Q: The target is the PH domain of the Drosophila melanogaster PH and SEC7 domain-containing protein.

Target sequence: VEYKKGYVMRKCCYDSSFKKTPFGKRSWKMFYCTLRDLVLYLHKDEHGFRKSQMSDNLHNAIRIHHALATKANDYTKKQHVFRLQTADQAEYLFQTSDSKELQSWVETINYVCA

Starting minibinder: QSEDEAQFEQMSESDARQFFADLINLLANGDYNNAYDLLDFSDSDIRRGRRFIRRKFAQILRAARRGDRRRMRRYVRQLLRAKARLRAQ

Backbone model:
Amino acid sequence: VEYKKGYVMRKCCYDSSFKKTPFGKRSWKMFYCTLRDLVLYLHKDEHGFRKSQMSDNLHNAIRIHHALATKANDYTKKQHVFRLQTADQAEYLFQTSDSKELQSWVETINYVCA
Amino acid sequence: QSEDEAQFEQMSESDARQFFADLINLLANGDYNNAYDLLDFSDSDIRRGRRFIRRKFAQILRAARRGDRRRMRRYVRQLLRAKARLRAQ
Repeated sequence: VEYKKGYVMRKCCYDSSFKKTPFGKRSWKMFYCTLRDLVLYLHKDEHGFRKSQMSDNLHNAIRIHHALATKANDYTKKQHVFRLQTADQAEYLFQTSDSKELQSWVETINYVCA
Repeated sequence: QSEDEAQFEQMSESDARQFFADLINLLANGDYNNAYDLLDFSDSDIRRGRRFIRRKFAQILRAARRGDRRRMRRYVRQLLRAKARLRAQ
């Protein structure tokens, strides 16, 4: 089941087990993001999504079972940012195009992982 | 020496090239907020060190235009050391 898709910017903050993402790997990058079943897939662009095989999805995927998405009001460097904290203690920031899309992503993720 | 400074000094050549390409592009476009994020400056770091940080950004961009990789690395190192000092107090 595909719940939502669209372009986002993502920043890695912590890798699994709350290990701080290494210096130099913390930049914001754009992805075409799709939420299907309990997995958030990140593709380089929409073409990569349409062309992708399951192996491409496995390379850039976030499992959201027991995850939590929250608006990142404490992050002031960009507008329309939410934080995703995964069960394995990874942490990401995502930026959406506007506040409507921000709310939609947060609500959809939390609905799916509830 | 902070963990960020140590990781910067230990970067592979490939990772360093990508890091500087990203940094130079952000600075050339005036995208200072993303440059702060790339270097992991907090809001407090920025408030306390903005003048110094902006001066180093300008120096990095000038060094990049001259192809002076040694100076670019030195200025980034100075930024990371300043970040560590700000956080220690």

A: All the structures and binding outcomes here are computational estimates, and none has been measured.

Q: What does the binder change D22E do?

A: Predicted binding stays about the same, so the starting design is kept. In the binder's second helix, D22 only grazes the target's S27 and K29. The longer glutamate reaches far enough to hydrogen bond with S27, but this brings no clear benefit.

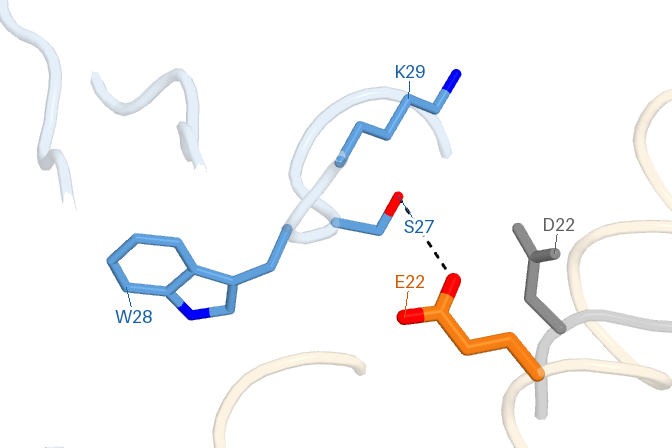
The binder's D22E near target S27, W28 and K29, with the old side chain gray, the new one orange and target residues blue. Only one of the repeated predictions is pictured each time, with dashes for its possible hydrogen bonds; the text counts only contacts that most of the models share.

Q: What about D4E, Q7F, D15E and N34D together?

A: This mutant is expected to be a much weaker binder, and its placement on the target is uncertain. Originally, D4 in the first helix touches target F23 and forms a salt bridge with R26, while Q7 hydrogen bonds to the F23 backbone. Binder D15 brushes target K25, and N34 hydrogen bonds to K78. A phenylalanine side chain cannot make Q7's hydrogen bond, though any of the changes could be responsible.

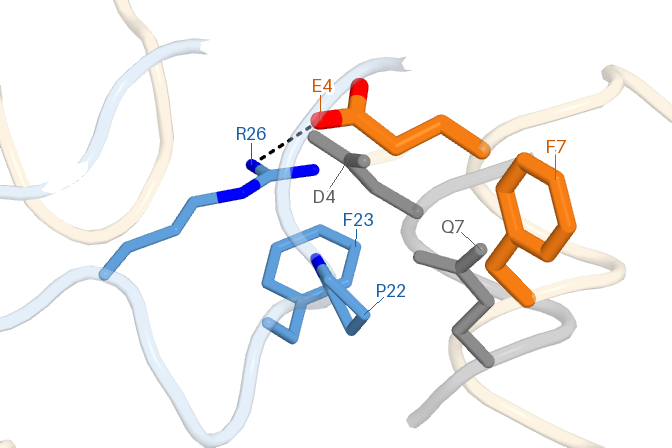
Binder changes D4E and Q7F beside target P22, F23 and R26.

Q: And D37F, L38Y, D40Y and L80V?

A: Much weaker binding is expected, with no reliable bound arrangement. In the starting design, D37 in the third helix hydrogen bonds to target K11, W28 and Y75 and pairs with K77, while D40 in the following loop pairs with K20 and R26. Binder L38 rests against target S27, and L80 against F23. Trading acids for aromatic rings plausibly suits this positively charged surface poorly.

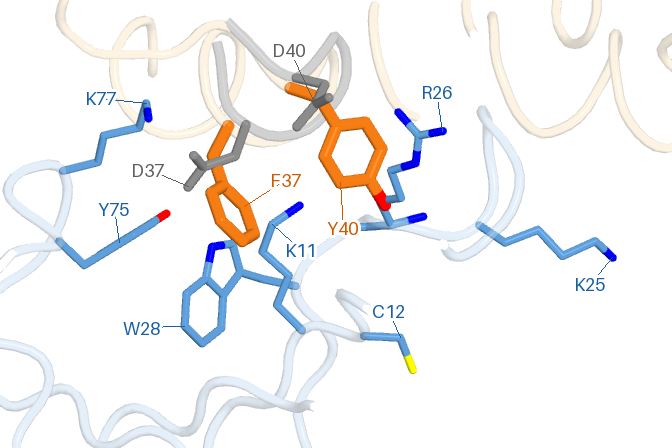
D37F and D40Y laid onto the earlier design's pose, near target K11, R26, W28, Y75 and K77.

Q: How does the combination of D22E, L26V and L38M fare?

A: It is expected to be a much stronger binder and becomes the best design so far. Binder E22 now forms a salt bridge with target K29 as well as the hydrogen bond to S27. M38 lies against S27 as the leucine did, and binder position 26 has no consistent target contact before or after.

Nearby, binder N34 leaves target K78 to sit against W28 and hydrogen bond with its backbone, and binder D31 pairs with K78 instead. Binder D40 loses its salt bridge to R26. Since D22E alone made little difference, the smaller valine or flexible methionine may let the helices settle differently, but their roles cannot be separated.

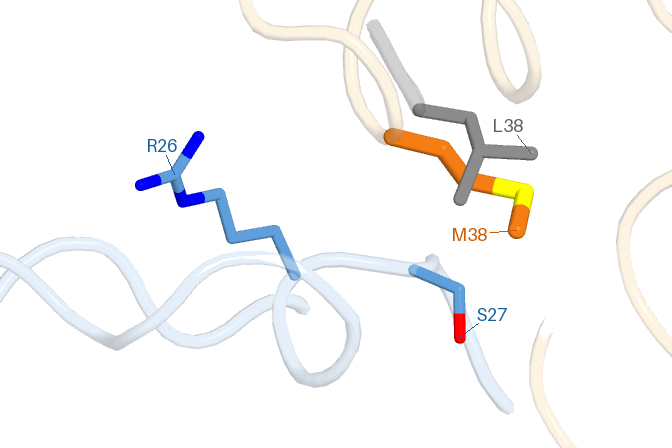
The binder's L38M next to target R26 and S27.

Q: What happens when F19M, D37E and L39D are added to that design?

A: The mutant is expected to bind far more weakly, and no dependable complex emerges. Binder F19 and L39 both flank the target's F23 ring, so L39D puts a charge into a greasy site, which is probably costly. D37E also lengthens the side chain fitted among target K11, W28, Y75 and K77.

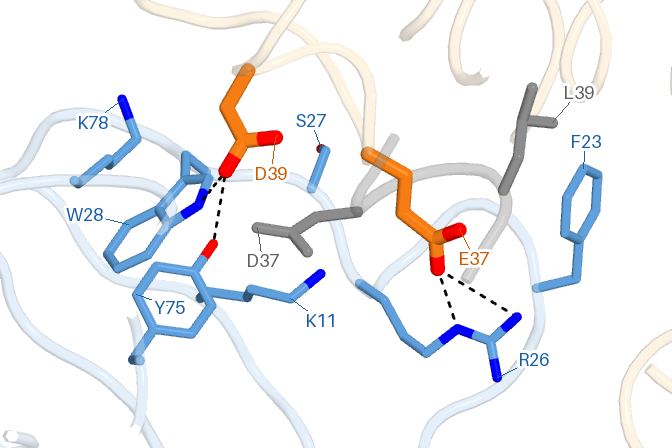
Binder changes D37E and L39D with target K11, F23, W28 and Y75.

Q: What about F8Y, E22S and F41Y?

A: A much weaker binder is predicted. The tyrosines keep the old contacts, with binder Y8 against target F23 and the backbone of Y41 hydrogen bonded to K77. Short, neutral S22 loses the glutamate's links to target S27 and K29. That is the visible loss, although the added tyrosine hydroxyls may also fit badly.

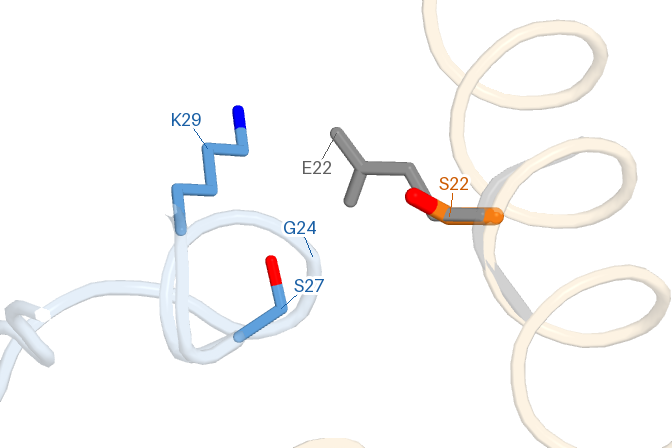
The binder's E22S near target G24, S27 and K29.

Q: And F8D, E22N, D37F and L39W?

A: Expected binding falls sharply, and the mutant has no clear position on the target. Around target F23, binder F8 becomes charged and L39 becomes bulkier. The acids that paired with target K29 and K77 disappear too. Each change could plausibly do harm.

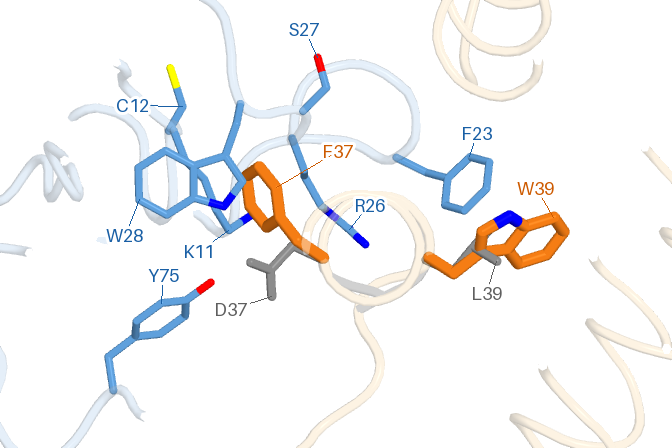
D37F and L39W laid onto the earlier design's pose, near target K11, F23, W28 and Y75.

Q: What does F41V do alone?

A: It is expected to be a weaker binder. This loop residue hydrogen bonds to target K77 through its backbone, and valine keeps that bond. However, binder D37 no longer lies snugly against K77, and D43 loses its salt bridge to it. The large ring may support the loop shape that positions these acids.

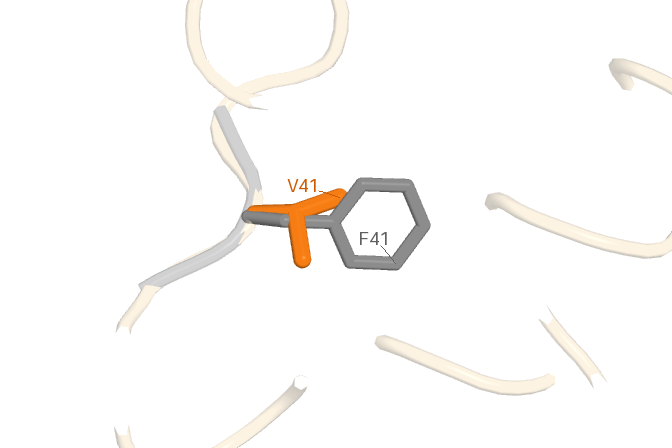
The binder's F41V, with no target residue close enough to be drawn.

Q: How about Q7H, F19L, D31E and N34Y?

A: The prediction is for much weaker binding, without a trustworthy bound structure. In the best design so far, binder Q7 and F19 contact target F23, D31 pairs with K78, and N34 hydrogen bonds to the W28 backbone. Changing their lengths and shapes may spoil the fit in several places at once.

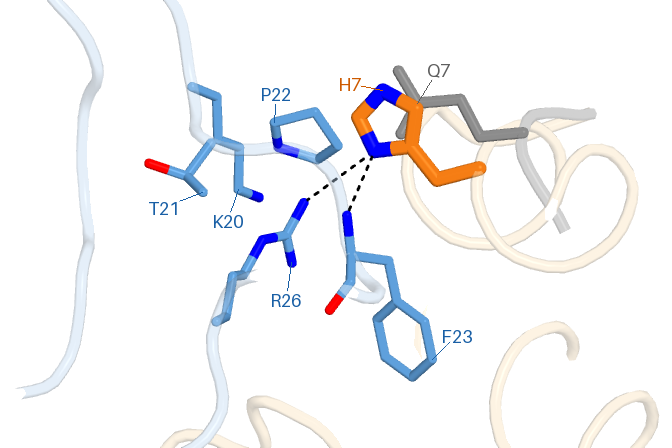
The binder's Q7H beside target K20, P22, F23 and R26.

Q: What is the effect of D37E by itself?

A: It is expected to be a much weaker binder. Glutamate keeps the links to target Y75 and K77 and adds a salt bridge with K11, but loses the hydrogen bond to W28. Elsewhere, binder D40 regains target R26, while binder M11 loses F23, D31 loses K78 and Y36 loses K77. The extra carbon appears to nudge the wider interface out of place, so matching the charge seems insufficient.

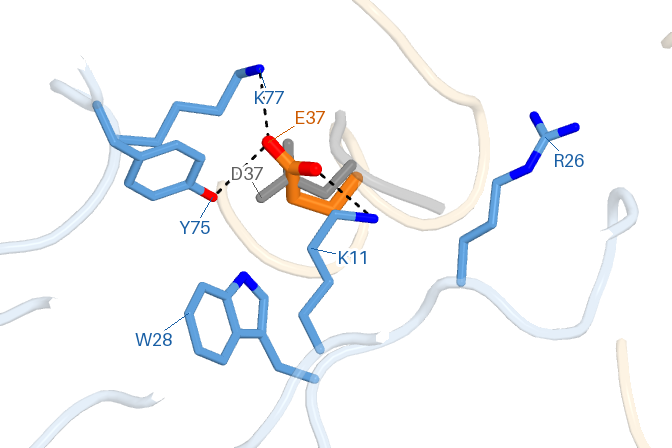
The binder's D37E among target K11, R26, W28, Y75 and K77.

Q: And D40W?

A: This mutant is predicted to bind far more weakly, and where it would sit is unclear. Binder D40 forms a salt bridge with target K20. Tryptophan removes that charge and adds a large ring, probably a poor match for this basic patch.

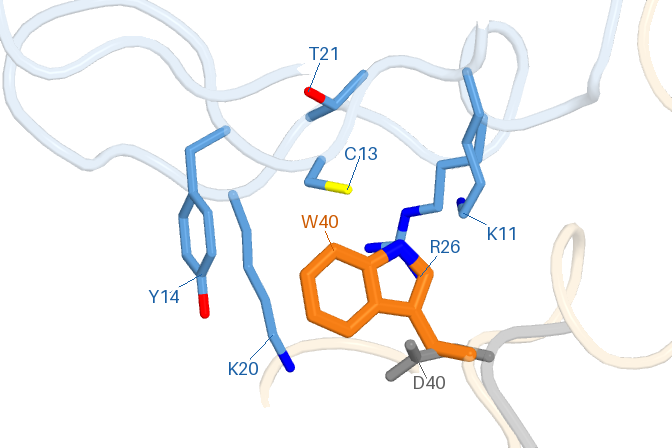
The binder's D40W near target K11, Y14, K20 and R26.

Q: What about R69I?

A: A stronger binder is expected, and this becomes the best design so far. Neither arginine nor isoleucine at this position in the fifth helix makes a lasting target contact, so contacts do not explain the gain. Shedding positive charge might help against a lysine-rich site.

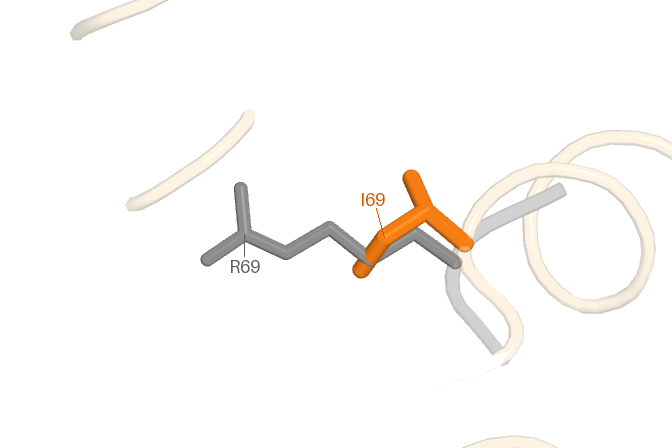
The binder's R69I, with no target residue near enough to show.

Q: With R69I in place, what do E22D, Y36E, R51P and K56L do?

A: They are expected to make a much weaker binder. Binder D22 still pairs with target K29 but loses the S27 hydrogen bond, and E36 only skims K77, where the tyrosine lay against it. Binder positions 51 and 56 make no regular target contact either way, though proline could disrupt their helix, the fourth. Binder D40 regains target R26, but D31 loses K78, and N34 and D37 each loosen their hold on W28.

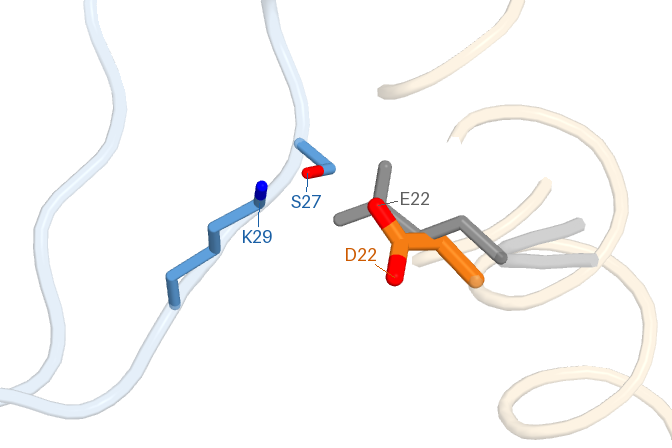
The binder's E22D beside target S27 and K29.

Q: And N33D, R50L, L80I and K83E?

A: This mutant is expected to be a stronger binder, making it the best design so far. Binder D33 gives up the asparagine's hydrogen bond to the target K77 backbone but lies against both K77 and K78. K83E removes a positive charge close to target R26, although the glutamate finds no steady partner. Binder I80 keeps the contact with F23, and position 50 stays out of contact. Binder Q7 shifts its close packing from target F23 to P22, and F19 gains G24.

Together the changes make the binder more negative, which may suit this surface, but no single one can take the credit.

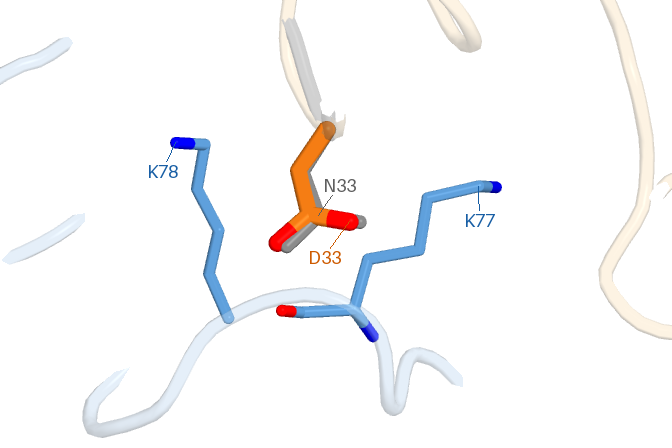
The binder's N33D next to target K77 and K78.

Q: What does F19L do to that design?

A: Much weaker binding is expected. In the second helix, binder F19 covers target F23 and G24, whereas leucine reaches only F23. The broad, flat ring probably fills the space against this target loop better than a smaller, branched side chain.

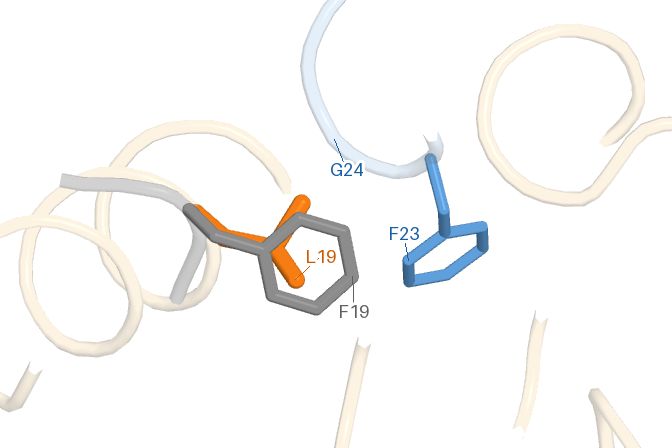
The binder's F19L beside target F23 and G24.

Q: What if D4N, F19L and F41N come together?

A: Again a far weaker binder is predicted, this time with no convincing placement. F19L is already damaging alone. D4N also removes the charge that pairs with target R26, and F41N removes the ring that may support the binder loop beside K77.

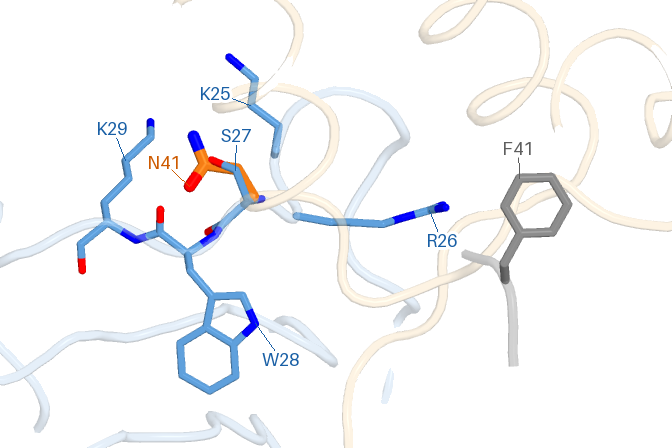
F41N laid onto the earlier design's pose, with target K25, R26, S27, W28 and K29.

Q: How do E22Q, D37E and I46D fare?

A: The mutant is expected to be a much weaker binder. Binder Q22 keeps the S27 hydrogen bond and adds contacts with target K29 and the W28 backbone. E37 again gains a K11 salt bridge and loses the W28 hydrogen bond, while D40 picks up R26. In the fourth helix, D46 loses the isoleucine's contact with target K77, and binder D33 and Y36 also slip off that lysine. Given its earlier result alone, D37E is a likely contributor.

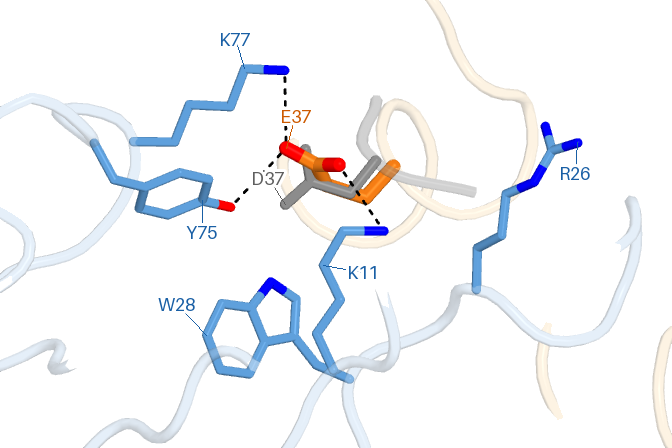
The binder's D37E with target K11, R26, W28, Y75 and K77.

Q: What about D4M, F8Y, D40Q and V76I?

A: Predicted binding is much weaker, and the bound arrangement is uncertain. D4M and D40Q remove the acids paired with target R26 and K20. Binder F8 sits against target F23 and V76 just brushes it, so enlarging both could crowd the ring. Their separate effects are unknown.

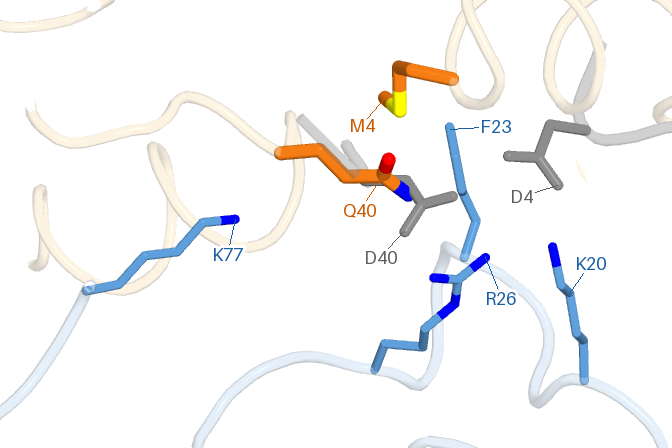
Binder changes D40Q and D4M near target K20, F23, R26 and K77.

Q: Which design is best overall, and what does this target want from a binder?

A: The best carries D22E, L26V, N33D, L38M, R50L, R69I, L80I and K83E. It is expected to be a much stronger binder than the starting design, and its interface is modelled with confidence.

Final sequence: QSEDEAQFEQMSESDARQFFAELINVLANGDYDNAYDMLDFSDSDIRRGLRFIRRKFAQILRAARRGDIRRMRRYVRQLIRAEARLRAQ

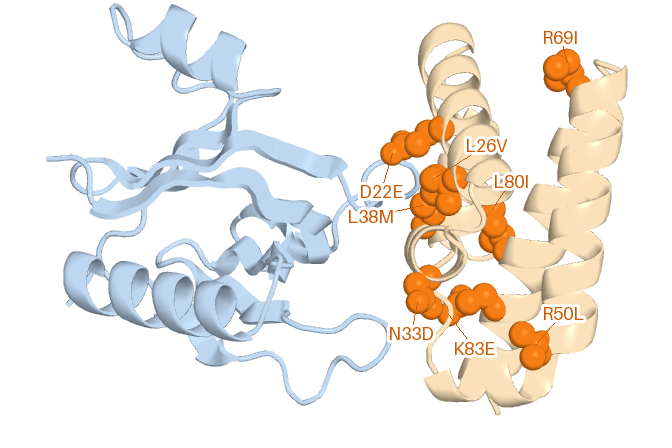
The whole final complex, with the target pale blue, the binder pale orange and side chains that differ from the start as orange spheres.

A: The predictions favor a hydrophobic pocket for target F23, built from binder F8, M11, F19, L39 and I80, with Q7 hydrogen bonding to the F23 backbone. Position 19 does best with phenylalanine, which also covers target G24.

Around that pocket, they favor acids facing the target's basic residues: binder D4 for R26, D31 for K78, D40 for K20, and D37 and D43 for K77. Position 37 needs the short aspartate, which also hydrogen bonds to target W28 and Y75. Binder E22 and M38 meet target S27, N34 meets W28, and D33, Y36 and I46 surround K77, with F41 apparently supporting the neighboring loop. Less positive charge on the binder may also help.

The predictions argue against lengthening binder D37, shrinking F19 or F41, and replacing D40 with a bulky neutral residue. Charges in the pocket for F23 and proline within a helix also look unfavorable, though these appear only alongside other changes.